Designing a minibinder against a Hymenobacter nuclear transport factor 2 family protein

Consider a tyrosine on a loop, offering a partner both an aromatic ring and a hydrogen-bonding hydroxyl. It shares its site with acidic side chains and an exposed strand edge on our target, a nuclear transport factor 2 family protein from Hymenobacter.

Here is the target: MEKEVVAVRDLIVQQAKHFLTEAGAFYPFGALLKTDGSLALIGIEDAEDVEPAKMVERLERQVWEQLAGGEALVGGIGVDLILRFSAETAPTDAVHIRLLAHYGYAIDYFITYRLAEDRLICDPLFDNEGTLTLE

And here is the starting minibinder, 75 residues long: MTKQERKDLLAEVLIEYFKDSSEEEKRLGRKLFRNLTHGVNLDSDEAVEKAIERMRFEFGQFLNPDENSGMTAFF

Folding the sequences together gives this model.
């Protein structure tokens, strides 16, 4: 399961970096590792009419449905948001990656980033317990 | 009220909260604004009023964090 989780996480990171490089921001999206071994990106219908928080809710429901139906091994959701680490620190842009698997498994990863005029700078990925993960 | 007038009402909230902010805070405020107003039904006064209420809450939390808060996230 660890390799499968990493595969979905890496796909989400790759796609998020692509969106940030091309557009400077992105709306929530999902990804699946299907039981046939293929990776797929997922979105929601009529996203232009749906607020981002509802997009996340719908994507998470879709991922759980795919897991419960035996159609996917792992799913995840990528979110563009702003983090503040404490009241005394400045807020920063970040990507949030939530990875989901069978039996209620869930883990959160974060990447803080900065956009210079012509480039994206990403910091090391860390999990929701604050542990840095080298990329 | 026209769609543009409703858009202007929403934008006035952003300006109200961030007019004295640093340029980086203004940039982040625009990001929050985009997310908070995305998908809002501009043909509905109720939807716009709810969006304004949400913006005031979220902008307040963003600009005036609770001193005891740990890591917090904003859309």

The binder meets the site through two helices, some loops and a short strand near its C-terminus. Every structure and every shift in binding here comes from computation, not measurement.

We begin with F57Y and F62L, and predicted affinity rises. Binder L62 keeps the phenylalanine's backbone hydrogen bond to target R84 and its contact with target P91, while position 57 has no steady partner before or after. Elsewhere, binder F74 and F75 gain contacts with target I82 and P28, though a salt bridge to target E51 goes. Neither edit can be credited alone, and both enter the running best.

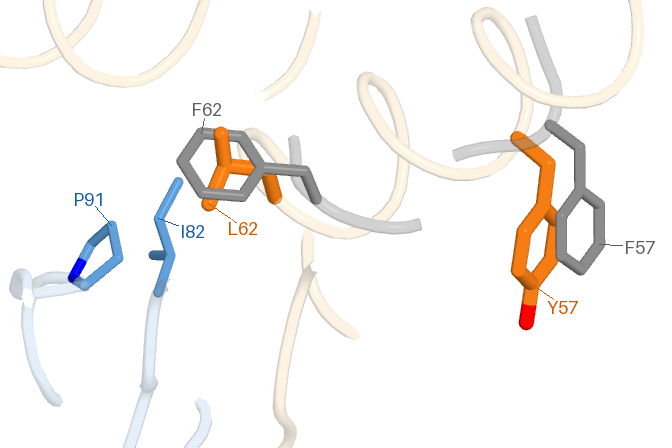
F62L and F57Y, with old side chains in gray, new ones in orange, and target I82 and P91 in blue. Dashes in these pictures mark polar contacts in a single prediction; the text follows the consensus of the predictions, so the two can differ.

Pairing R34K with H38G is computed to be unfavorable. Binder R34 and H38 both rest against that tyrosine, target Y27, and the histidine also hydrogen-bonds to it and to the backbone of target A47 and V50. Lysine finds no steady partner, and glycine only grazes the target.

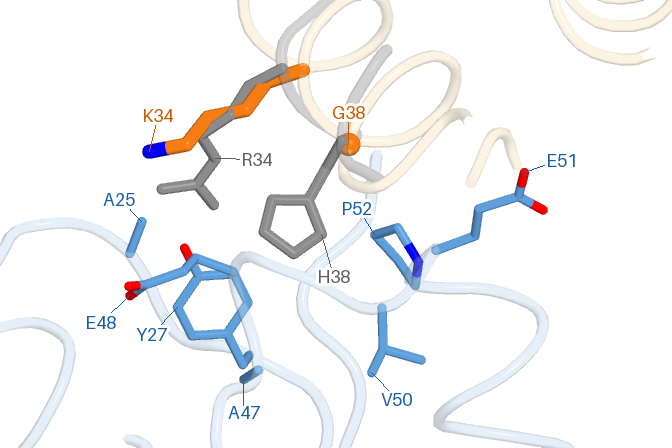
H38G and R34K beside target Y27, A47, E48 and P52.

With L28V, predicted affinity falls sharply. Valine still touches target I82 and P91, as leucine does, so the contacts hardly explain the size of the drop. Perhaps the shorter side chain fills this hydrophobic patch less snugly.

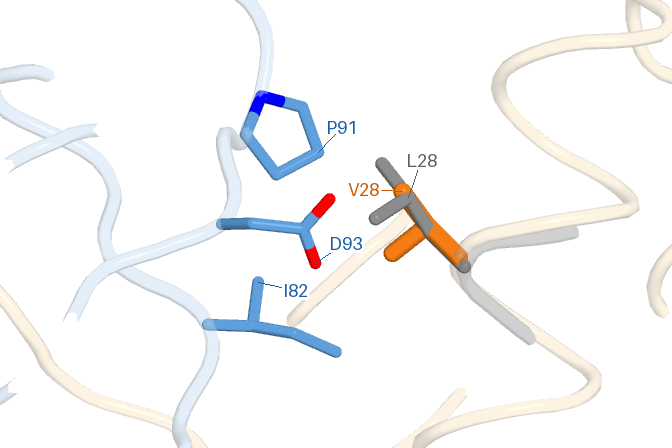
L28V with target I82, P91 and D93.

The variant carrying A73T and F74V is expected to be a weaker binder. Threonine sits closer than alanine to target L81 and L83. Valine keeps the backbone pairing with target I82 but loses the ring's packing against it. Either edit could be responsible.

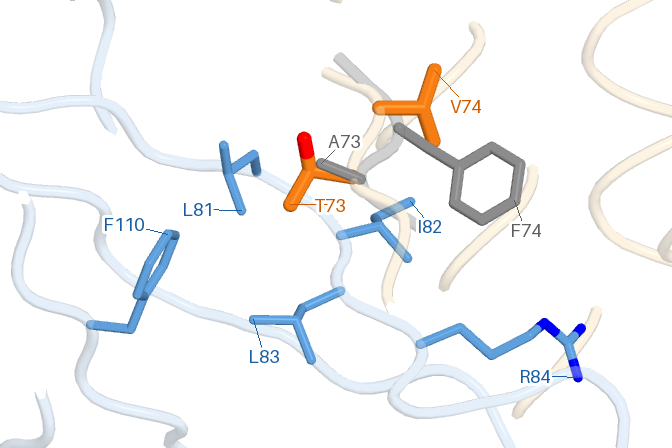
A73T and F74V along target L81, I82 and L83.

Next comes E58Q, which is favored by the calculation. The glutamate has no steady contact, whereas glutamine lies against target E135 and hydrogen-bonds to its backbone. Binder Y57 gains a hydrogen bond to E135 too, and binder R54 recovers its salt bridge with target E51. Removing a negative charge plausibly lets the target's acidic end approach. E58Q joins the running best.

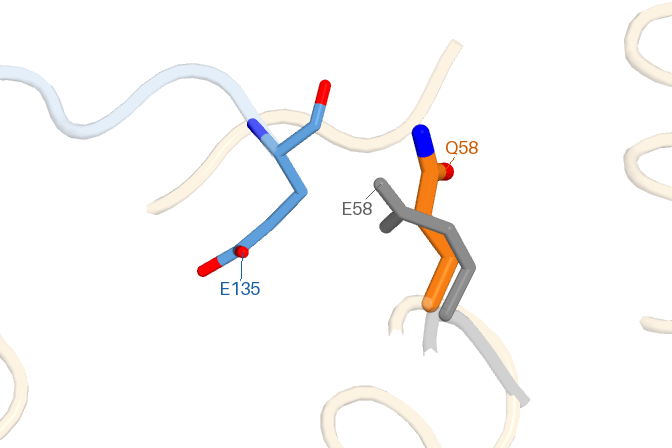
E58Q next to target E135.

For R34E, the predicted effect is neutral, and the running best stands. Glutamate loses arginine's packing against target Y27 but still hydrogen-bonds to it, which suggests that positive charge is dispensable here.

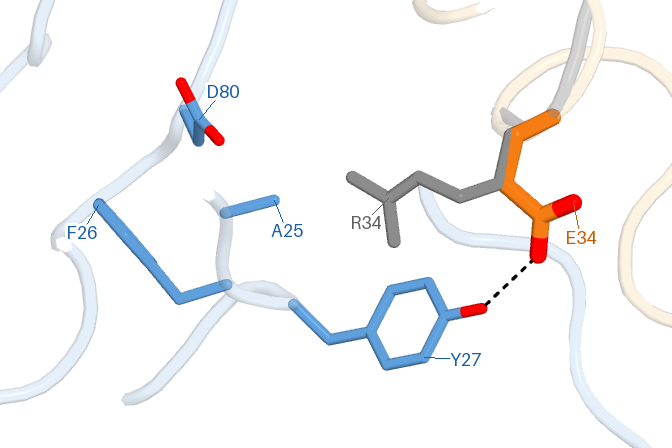
R34E near target F26, Y27 and D80.

Together, L28S and Y57H are strongly disfavored by the calculation. Histidine keeps the hydrogen bond to target E135 without tyrosine's packing, and serine remains against target I82 and P91. A small polar group probably suits that greasy patch poorly, in line with L28V, although this variant cannot separate the two edits.

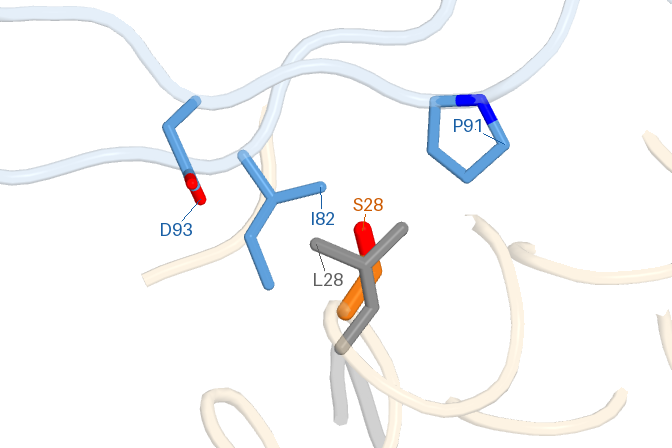
L28S facing target I82, P91 and D93.

Now take H38F, where the predicted effect is strongly negative. Phenylalanine touches target Y27 and M55, but cannot make histidine's hydrogen bonds to Y27 and the backbone of target A47. Binder R34 also lets go of Y27. An aromatic ring alone appears insufficient.

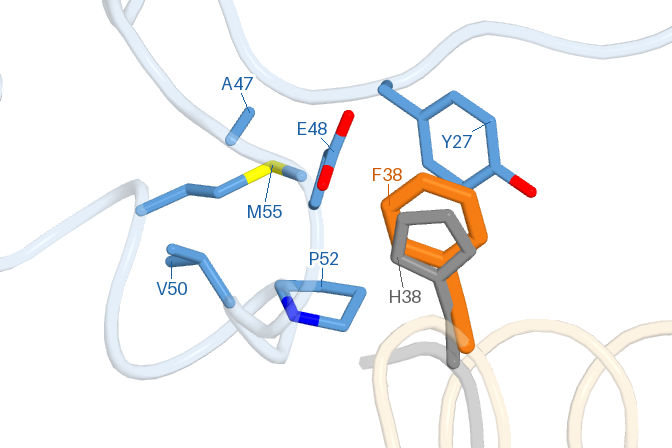
H38F among target Y27, A47, P52 and M55.

Predicted affinity falls when H38G is combined with G39S. Serine adds a hydrogen bond to the backbone of target E51, which the original glycine merely brushes, and nestles against target D49 and V50. Those gains apparently fail to repay the loss of the histidine's bonds.

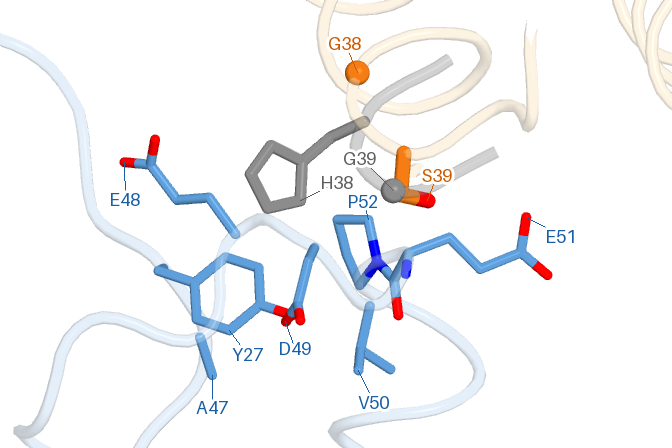
H38G and G39S with target Y27 and A47 through P52.

D66R leaves predicted affinity about where it is, and is not kept. Aspartate and arginine alike only skim target A87, so the reversed charge seems to have little to act on.

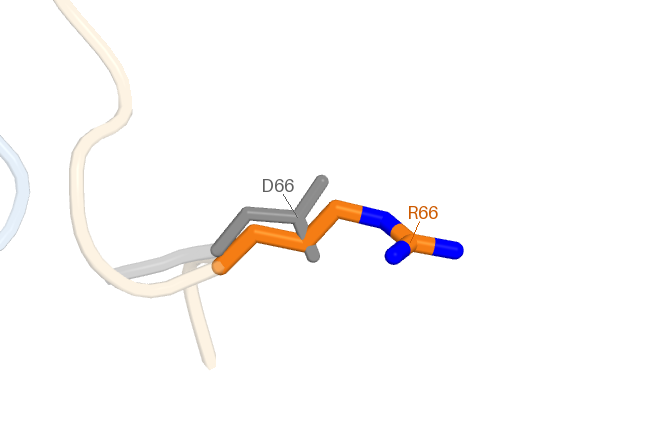
D66R, with no target residue close enough to draw.

The pair P65L and F75L is computed to make little difference, so neither is carried forward. Binder L65 adds target S86 to proline's contacts with R84 and A87. Binder L75 holds target P52, A53 and V79 but gives up P28, V56 and L81. The edits could be individually harmless, or they could cancel.

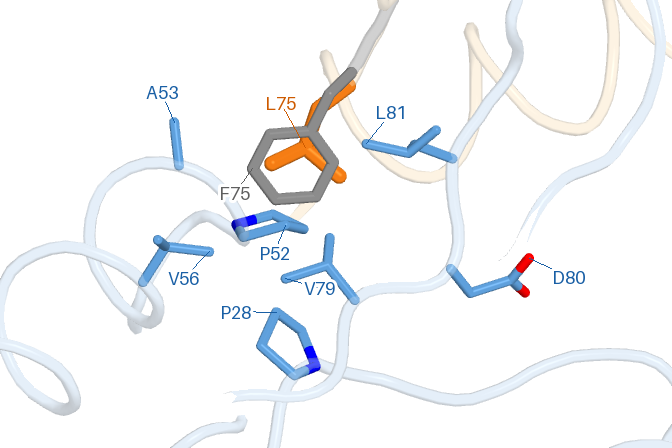
F75L among target P28, P52, A53, V56, V79 and L81.

With R27N and K31S, the variant is expected to be a far weaker binder. In the running best, both positions form salt bridges with target D93. The lysine also pairs with target D80 and hydrogen-bonds to target Y113 and the L81 backbone. The variant cannot be placed reliably on the target, so its contacts are unknown, but losing both charges opposite an acidic patch is a likely cause.

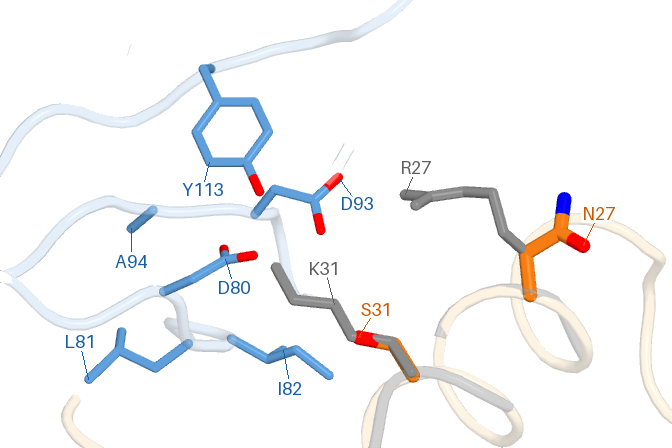
K31S and R27N, laid onto the earlier design's pose, with target D80, L81, D93 and Y113.

L62A is computed to be highly unfavorable. Leucine leans on target P91 and makes a backbone hydrogen bond to target R84, while alanine scarcely reaches either. Since phenylalanine also makes both contacts, hydrophobic bulk probably holds this part of the helix in place.

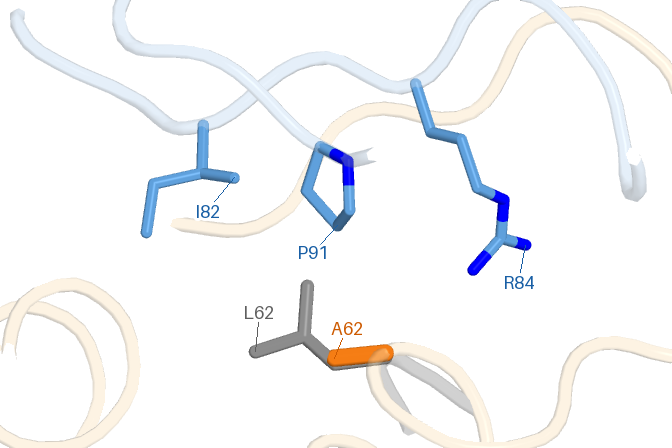
L62A opposite target I82, R84 and P91.

Combine H38R with F74L, and predicted affinity falls steeply. Arginine retains hydrogen bonds to target Y27 and the A47 backbone, but loses histidine's packing against target E48 and P52. Binder L74 keeps its backbone pairing while shedding the ring's packing with target I82 and E135. Shape may matter at both positions, though we cannot divide the blame.

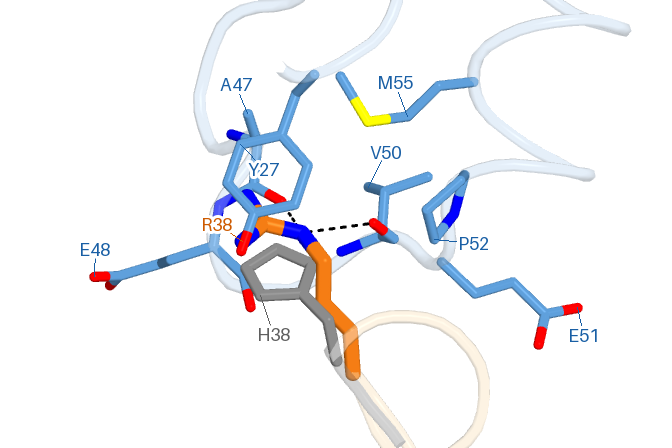
H38R beside target Y27, A47, E48 and V50.

The calculation disfavors H38P with Y57F. Proline touches target D49 and V50 but makes none of histidine's hydrogen bonds. Phenylalanine, lacking tyrosine's hydroxyl, loses the bond to target E135. Either loss could contribute.

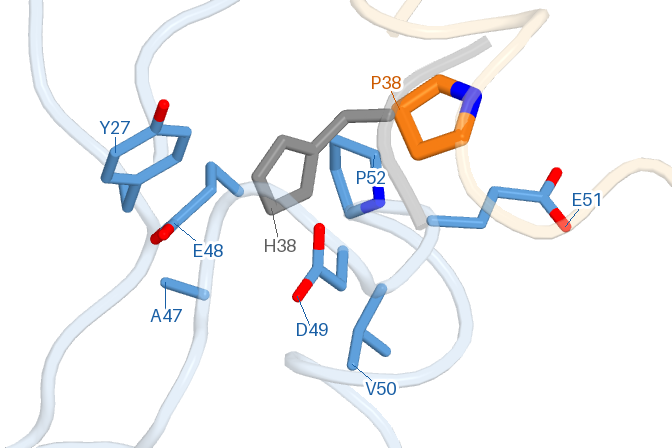
H38P near target Y27, D49 and V50.

On its own, F75L has essentially no predicted effect, and is not adopted. Leucine again keeps target P52, A53 and V79 while releasing P28, V56 and L81, so a smaller hydrophobic side chain seems adequate here.

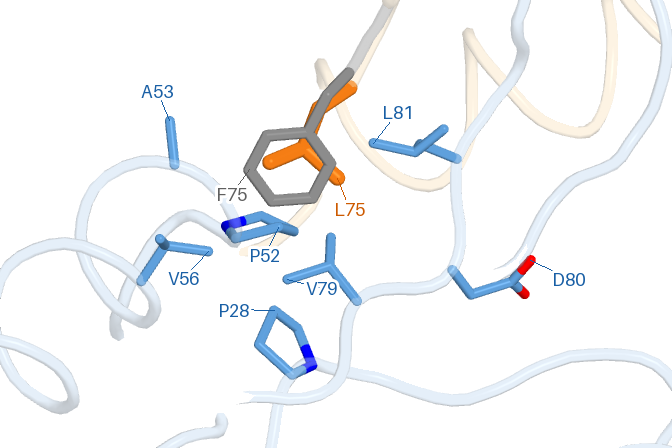
F75L with target P52, A53, V56 and V79.

For T72L, the predicted effect is negative. Leucine preserves the backbone pairing with target R84 and the contact with target T133, but loses threonine's contact with target E135. Neighboring binder M71 also loses its backbone bond to target F85. Threonine, small and well suited to strands, may keep this segment better aligned.

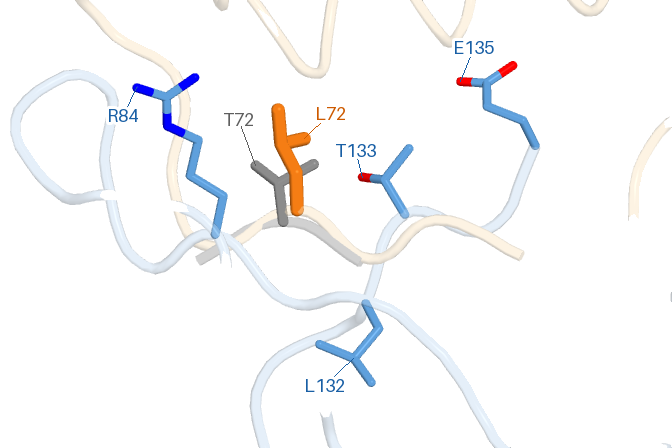
T72L alongside target R84, T133 and E135.

The overall best therefore carries F57Y, E58Q and F62L. It is expected to be a much stronger binder than the start, and its interface is modelled with confidence.

Its sequence is: MTKQERKDLLAEVLIEYFKDSSEEEKRLGRKLFRNLTHGVNLDSDEAVEKAIERMRYQFGQLLNPDENSGMTAFF

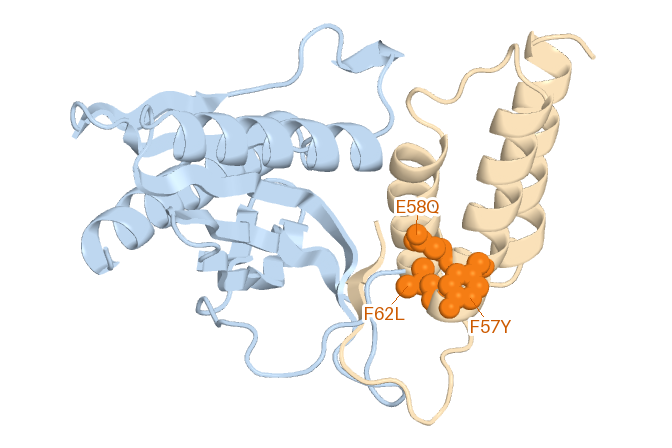
The final complex, with the target in pale blue, the binder in pale orange, and side chains changed from the start as orange spheres.

So what does this target want? The predictions favor positive charge from binder R27 and K31, tested only together, facing target D80 and D93. They favor leucine at binder positions 28 and 62 around target P91, and histidine at binder position 38, where a compact, hydrogen-bonding ring meets target Y27. Near target E135, they favor neutral, polar Q58 on the binder, accompanied by Y57. The binder's T72, A73 and F74 pair with the target's backbone, and its position 75 accepts phenylalanine or leucine.

Charge reversal is computed to be tolerated at binder positions 34 and 66. What the predictions discourage in the binder is shrinking L28 or L62, replacing H38, removing both charges at 27 and 31, leaving an acid at 58, or disturbing the short strand.